The target was the mycobacterial anti-anti-sigma regulatory factor (antagonist of anti-sigma factor).

Target sequence: MAPALTLNTDRGADGTPRVVVAGEIDLSNTAELTRALIDARAGSRAPMTVDLSAVKYIDSAGINVLFDHAEEIDRLHVIVHPLLFRVLTISGLSKIAIVESADPPLDGHGPGS

Starting minibinder sequence: SYRFSARTLRLFRRVRRIVAEGRGKLSNSEIDRRVYAVLDEMPDEDAAIIFAYFFLGFLPRLSPRAMRAYRELLAQ

Modelled complex:
Amino acid sequence: MAPALTLNTDRGADGTPRVVVAGEIDLSNTAELTRALIDARAGSRAPMTVDLSAVKYIDSAGINVLFDHAEEIDRLHVIVHPLLFRVLTISGLSKIAIVESADPPLDGHGPGS
Amino acid sequence: SYRFSARTLRLFRRVRRIVAEGRGKLSNSEIDRRVYAVLDEMPDEDAAIIFAYFFLGFLPRLSPRAMRAYRELLAQ
Repeated sequence: MAPALTLNTDRGADGTPRVVVAGEIDLSNTAELTRALIDARAGSRAPMTVDLSAVKYIDSAGINVLFDHAEEIDRLHVIVHPLLFRVLTISGLSKIAIVESADPPLDGHGPGS
Repeated sequence: SYRFSARTLRLFRRVRRIVAEGRGKLSNSEIDRRVYAVLDEMPDEDAAIIFAYFFLGFLPRLSPRAMRAYRELLAQ
């Protein structure tokens, strides 16, 4: 059974396009991811965000999709699950995109943080 | 020239074994997860070179120094 992939497009707090991804990314579903990124860009090179904080697995095909779009966008922000931060960094993606680890939900000290 | 530590070379051989033994028996995602776990045990530059060894679409992304190190891995 192919891994489930959920894709939603919205806007971040600054109004930039944001594609929110959940599930697992591999060769079986990279076409869906590519389509969502193309649609969210709407032909623009303007900055956008890909939120992978709910993605716990990505293969080399998925990483290449991110590389391809980072080359076509002035500033791609990729938010990653902590489990994948190292893999995306060692792939070299951080050299052409802003790769940030998702904030852990473990900061239990701030009232209303 | 670039030199891999003895520990990194042992980890590289473990990655090779994971891939060789998993091929045809495990899903690609399970093999990749096990490889990623071994890469976590090594320094960033070593991990990047070994990542490219197993995911050949990433060879063009290596620096010239890292590419020389990659060629030395092939001689192992």

All structures, and all gains or losses in binding, were computed rather than measured.

## Mutant 1

The starting binder received S to Q at position 1 and F to L at position 58. S1 had no stable contact, while F58 lay against target S60, I63, N64, F67 and S91. Relative to the start, predicted binding deteriorated, and no reliable pose emerged. Leucine may have covered that broad patch less well than a ring. The start remained the baseline, meaning the best design so far.

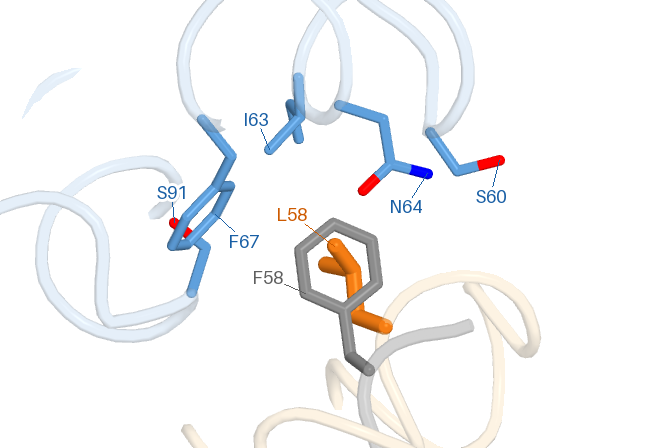
F to L at position 58 beside target S60, I63, N64, F67 and S91, with the old side chain gray, the new orange and the target blue. Throughout, dashed lines are the polar contacts of just the one model drawn; some don't hold up in repeat predictions, and the text doesn't count them.

## Mutant 2

The substitutions were R to A at position 65 and A to I at position 69, both in helix 4 and without steady target contacts. This mutant's engagement with the target likely intensified greatly, and it became the baseline.

The pose shifted: A65 met target E71, and I69 nestled against target F67, K95 and I96. Binder S29 gained hydrogen bonds to target Y57, which binder D32 released. Isoleucine plausibly supplied nonpolar surface that alanine lacked, though neither substitution was tested alone.

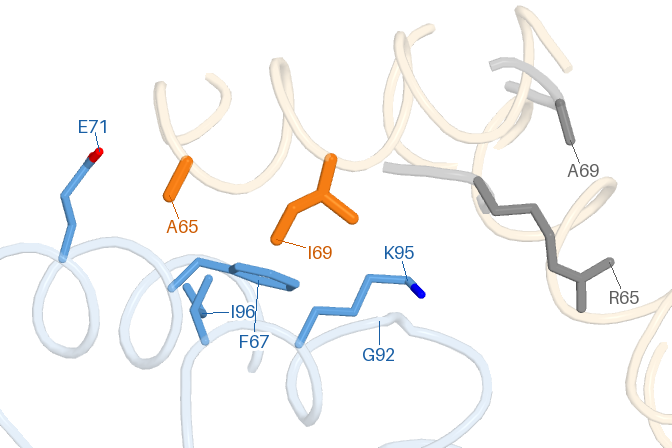
A to I at position 69 and R to A at position 65 near target F67, E71, K95 and I96, with the old binder laid onto the new pose.

## Mutant 3

L to R at position 62 accompanied I to A at position 69. L62 only grazed target N64, while I69 contacted target F67, K95 and I96. Predicted binding went down sharply, with no dependable placement. Removing the nonpolar contact at 69 was a plausible cause, although the new arginine may also have interfered.

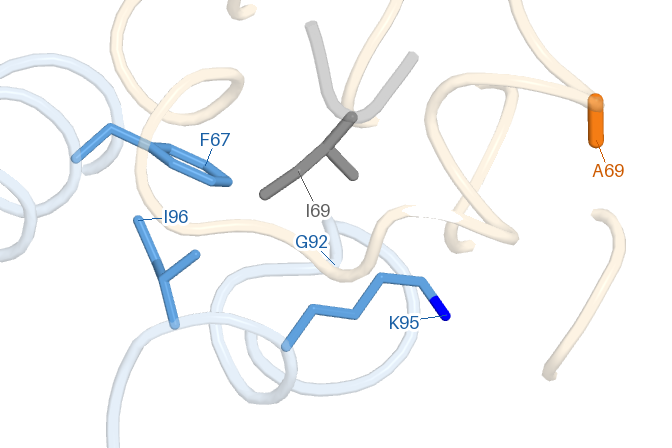
I to A at position 69, overlaid on the baseline pose near target F67, K95 and I96.

## Mutant 4

This mutant carried Y to F at position 36 and A to L at position 47. Y36 touched target Y57 and V87 and hydrogen-bonded to the target I58 backbone; A47 sat against target I90. Given these substitutions, modelled binding dropped steeply and the pose was uncertain. Phenylalanine lacked the hydrogen-bonding hydroxyl, and leucine may have crowded target I90.

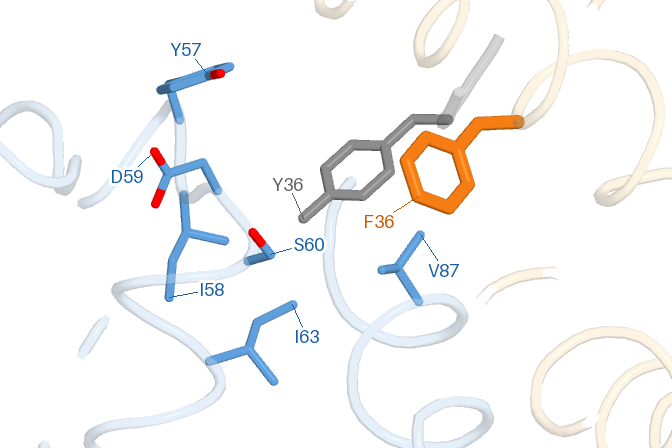
Y to F at position 36 beside target Y57, I58 and V87.

## Mutant 5

The substitutions were N to H at position 28, D to H at position 32, F to M at position 55 and S to A at position 63. N28 touched target L27; D32 hydrogen-bonded to target S60 beside like-charged D59. F55 contacted target S60, I63 and N64, and S63 hydrogen-bonded to target N64 and D68. With all four applied, binding was predicted to go up, making this the baseline.

H28 added a hydrogen bond to target D59, and H32 kept the bonds to target S60 without the charge repulsion. M55 touched only target S60, A63 lost the bond to target D68, and binder R33 lost its salt bridge to target E24. A better match around acidic target D59 may have outweighed these losses.

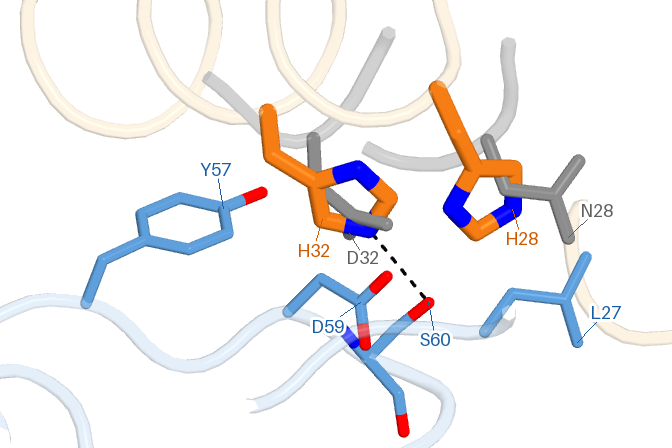
D to H at position 32 and N to H at position 28 near target L27, D59 and S60.

## Mutant 6

S to L at position 29 came with M to Q at position 42, P to Q at position 43 and R to N at position 68. S29 and P43 brushed target Y57 and R86, respectively. The M42 backbone hydrogen-bonded to target R86, and R68 formed a salt bridge with target E71. Against the baseline, predicted binding deteriorated severely, leaving no credible pose. Losing the charge pair or loosening the loop beside target R86 could have been responsible.

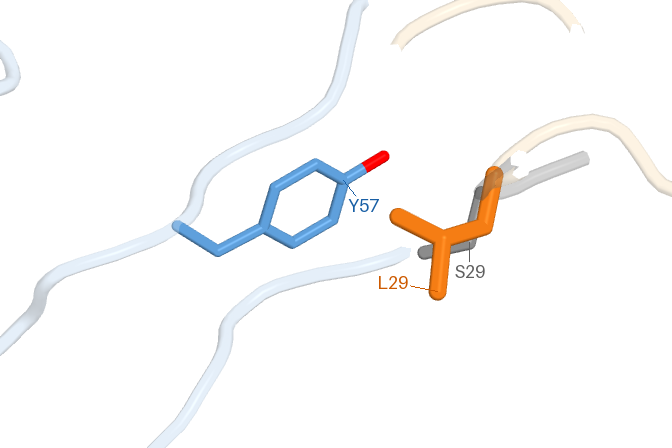
S to L at position 29, overlaid on the baseline pose near target Y57.

## Mutant 7

This mutant combined F to N at position 51, F to I at position 54, L to I at position 59 and A to P at position 66. F51 contacted target S91, F54 skimmed target S60, L59 met target S60 and N64, and A66 touched target F67. Engagement likely faded markedly, and the binder could not be placed reliably. Removing two aromatic rings may have weakened packing, while proline could have distorted helix 4.

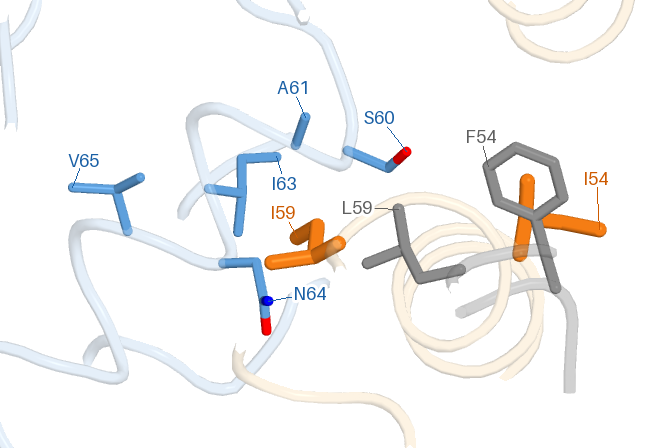
L to I at position 59 and F to I at position 54, overlaid on the baseline pose near target S60, I63 and N64.

## Mutant 8

The substitutions were L to F at position 39, L to G at position 59, R to L at position 61 and Y to P at position 70. The L39 backbone bonded to target R86, and L59 touched target S60 and N64. R61 bonded to target N64 and paired with target D68; Y70 lay on target F67 and hydrogen-bonded to the target S91 backbone. Computed binding went far down, without a trustworthy pose. The simultaneous loss of a charge pair, loop packing and the tyrosine probably contributed.

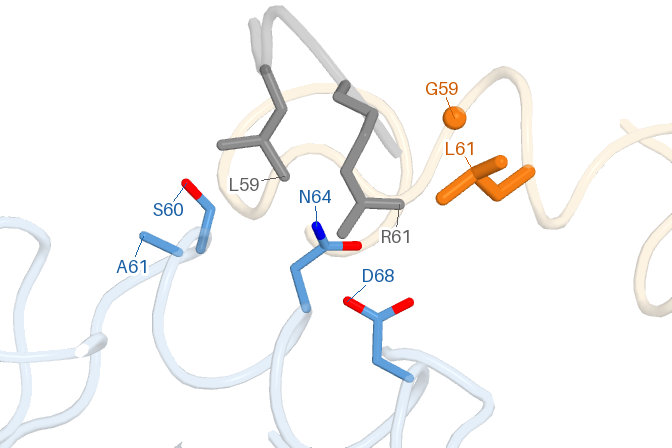
R to L at position 61 and L to G at position 59, overlaid on the baseline pose near target S60, N64 and D68.

## Mutant 9

L to V at position 39 and D to T at position 40 joined F to M at position 51 and M to L at position 55. The L39 backbone and D40 carboxylate held target R86, while F51 and M55 touched target S91 and S60, respectively. Predicted binding dropped heavily.

V39 and T40 made no lasting contact, M51 merely grazed target V87, and L55 moved against target D59 and I63. Binder H28 also lost target L27 and D59. The weakened hold on target R86 was a likely factor, since threonine could not replace the salt bridge.

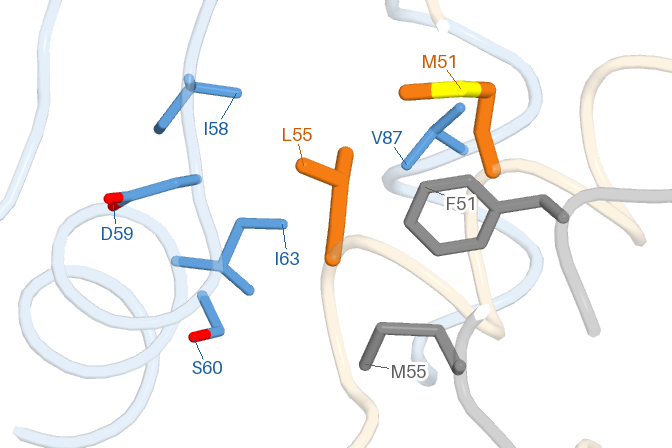
M to L at position 55 and F to M at position 51 near target D59, I63 and V87, with the old binder laid onto the new pose.

## Mutant 10

R to I at position 23 was paired with Y to I at position 53; neither original residue steadily touched the target. With these applied, binding was expected to fall substantially, and no convincing pose appeared. Interface contacts did not explain this; the binder's own fold may have suffered.

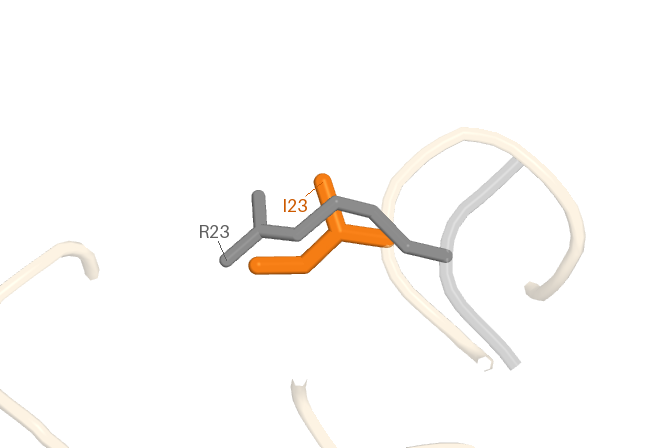
R to I at position 23, overlaid on the baseline pose, with no target residue close enough to draw.

## Mutant 11

F to L at position 58 returned with L to V at position 62. The originals now only brushed target S60 and N64, respectively. Relative to the baseline, modelled binding deteriorated.

Both replacements kept those faint contacts. Binder R33 regained target E24, but binder I69 lost target I96 and binder Y70 lost target F67. Together with mutant 1, this suggested that F58 mattered, here perhaps by supporting neighboring residues.

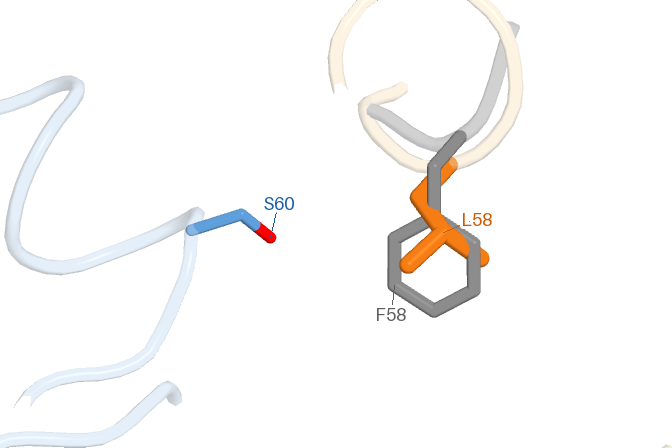
F to L at position 58 beside target S60.

## Mutant 12

This mutant had P to K at position 43, L to K at position 62, A to T at position 63 and I to V at position 69. P43 and L62 skimmed target R86 and N64, respectively. A63 bonded to target N64 through its backbone and touched target F67 and D68; I69 met target K95 and I96. Engagement likely faded drastically, with the pose unresolved. Lysine may have been repelled by target R86, and valine offered less reach than isoleucine.

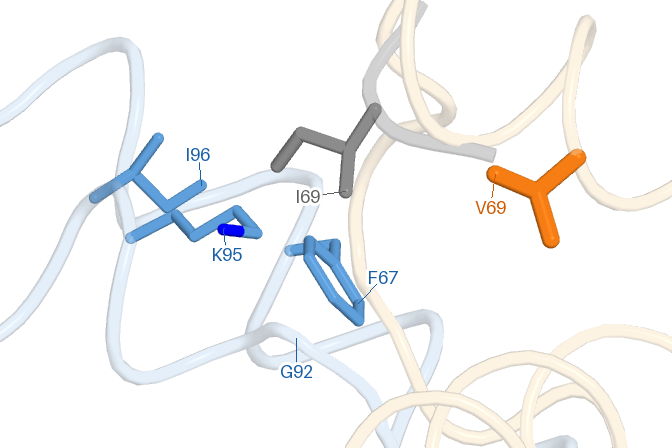
I to V at position 69, overlaid on the baseline pose near target F67, K95 and I96.

## Mutant 13

The substitutions were F to Y at position 51, L to M at position 62, A to V at position 65 and Y to E at position 70. F51 touched target S91, L62 grazed target N64, A65 met target E71, and Y70 engaged target F67 and S91. Predicted binding went down greatly, and no firm placement resulted. Glutamate probably suited target F67 poorly, and the added hydroxyl at 51 may have lacked room.

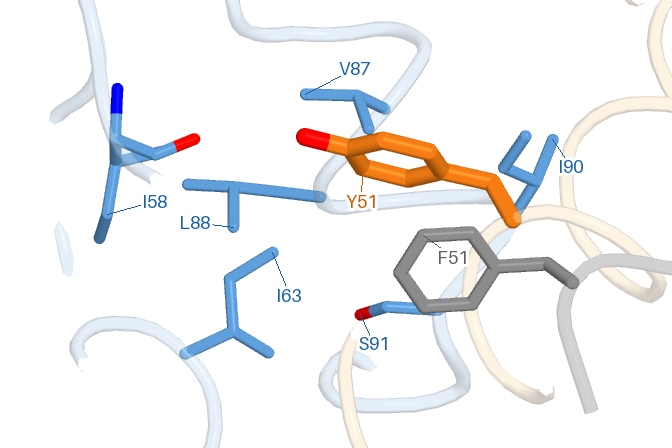
F to Y at position 51, overlaid on the baseline pose near target I63, V87, I90 and S91.

## Mutant 14

L to P at position 39 accompanied A to K at position 47, L to H at position 59 and A to N at position 63. L39 bonded to target R86, A47 touched target I90, L59 met target S60 and N64, and A63 contacted target N64, F67 and D68. Computed binding dropped sharply, with no believable pose. Proline may have disrupted helix 2, and lysine seemed a poor partner for nonpolar target I90.

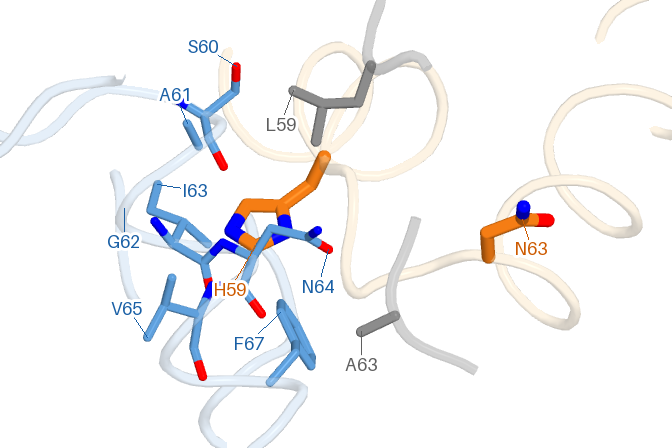
L to H at position 59 and A to N at position 63, overlaid on the baseline pose near target S60, N64 and F67.

## Mutant 15

This mutant combined A to P at position 6, H to D at position 32, A to S at position 63 and I to L at position 69. A6 had no stable contact, H32 engaged target D59 and S60, A63 met target N64, F67 and D68, and I69 touched target K95 and I96. With these applied, binding was predicted to stay about flat, and the baseline was kept.

P6 made no steady contact, D32 again faced like-charged target D59, S63 regained its bond to target D68, and L69 contacted target F67, G92 and K95. Binder H28 switched its hydrogen bond from target D59 to S60. The two reversions suggested that mutant 5 owed more to H28 or M55, although compensation remained possible.

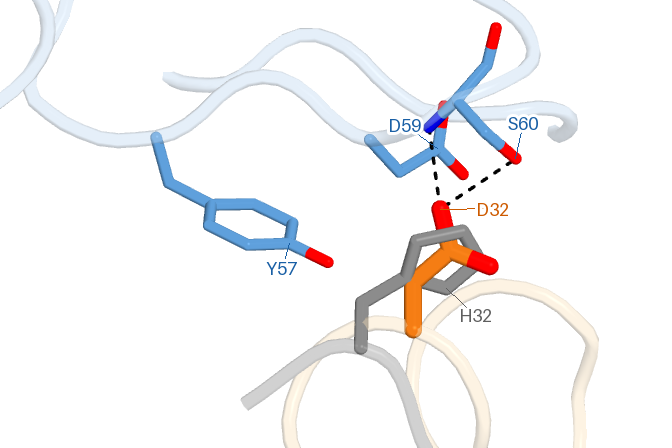
H to D at position 32 beside target Y57, D59 and S60.

## Mutant 16

A to Y at position 48 came with A to N at position 65. These alanines sat against target I90 and E71, respectively. Against the baseline, predicted binding deteriorated badly, and the pose was indeterminate. Tyrosine was probably too bulky beside target I90, though asparagine's part was unknown.

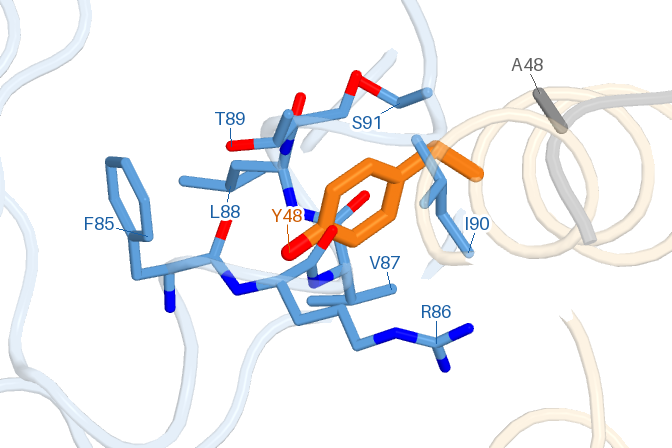
A to Y at position 48, overlaid on the baseline pose near target R86, V87 and I90.

## Mutant 17

The substitutions were L to F at position 39, A to V at position 47, F to V at position 51 and I to M at position 69. L39 bonded to target R86, A47 touched target I90, F51 met target S91, and I69 contacted target K95 and I96. Engagement likely faded steeply, with no secure pose. Enlarging 47 while shrinking 51 may have spoiled the fit of helix 3.

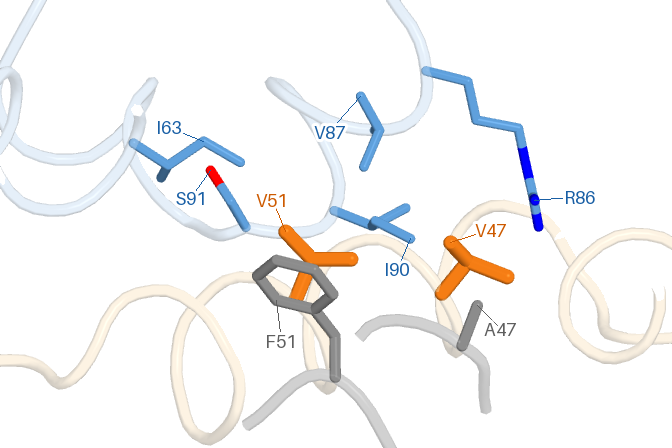
F to V at position 51 and A to V at position 47, overlaid on the baseline pose near target V87, I90 and S91.

## Final design and lessons

Mutant 5 was the best design, with a confidently modelled interface and far better predicted binding than the start. It carried H28, H32, M55, A63, A65 and I69.

Final sequence: SYRFSARTLRLFRRVRRIVAEGRGKLSHSEIHRRVYAVLDEMPDEDAAIIFAYFMLGFLPRLAPAAMRIYRELLAQ

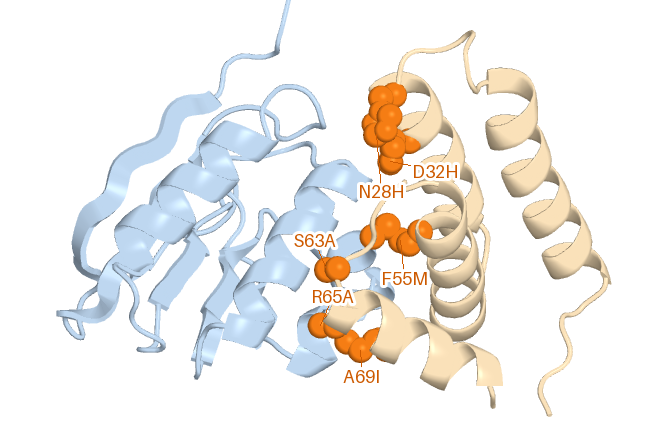
The final complex, with the target pale blue, the binder pale orange and side chains differing from the start as orange spheres.

Because substitutions always came in groups, preferences at individual positions remained inferences. The predictions favored a large aliphatic residue, I or L, at binder position 69 near target F67, K95 and I96, supported by aromatic Y70 against target F67 and S91. They favored small alanines at binder positions 47 and 48 against target I90, with F51 and F58 retained.

The favored polar pattern placed binder D40 and D44 against target R86, and binder R61 and R68 against target D68 and E71. Binder Y36 hydrogen-bonded to the target I58 backbone, and H28 to target D59 or S60. Binder position 32 tolerated H or D, and position 63 tolerated A or S.

The predictions argued against bulk beside target I90, shrinking position 69, removing charge pairs or interface aromatics, and putting proline into the contacting helices. Even replacing binder R23 and Y53 together, without steady target contacts to lose, carried a large predicted cost.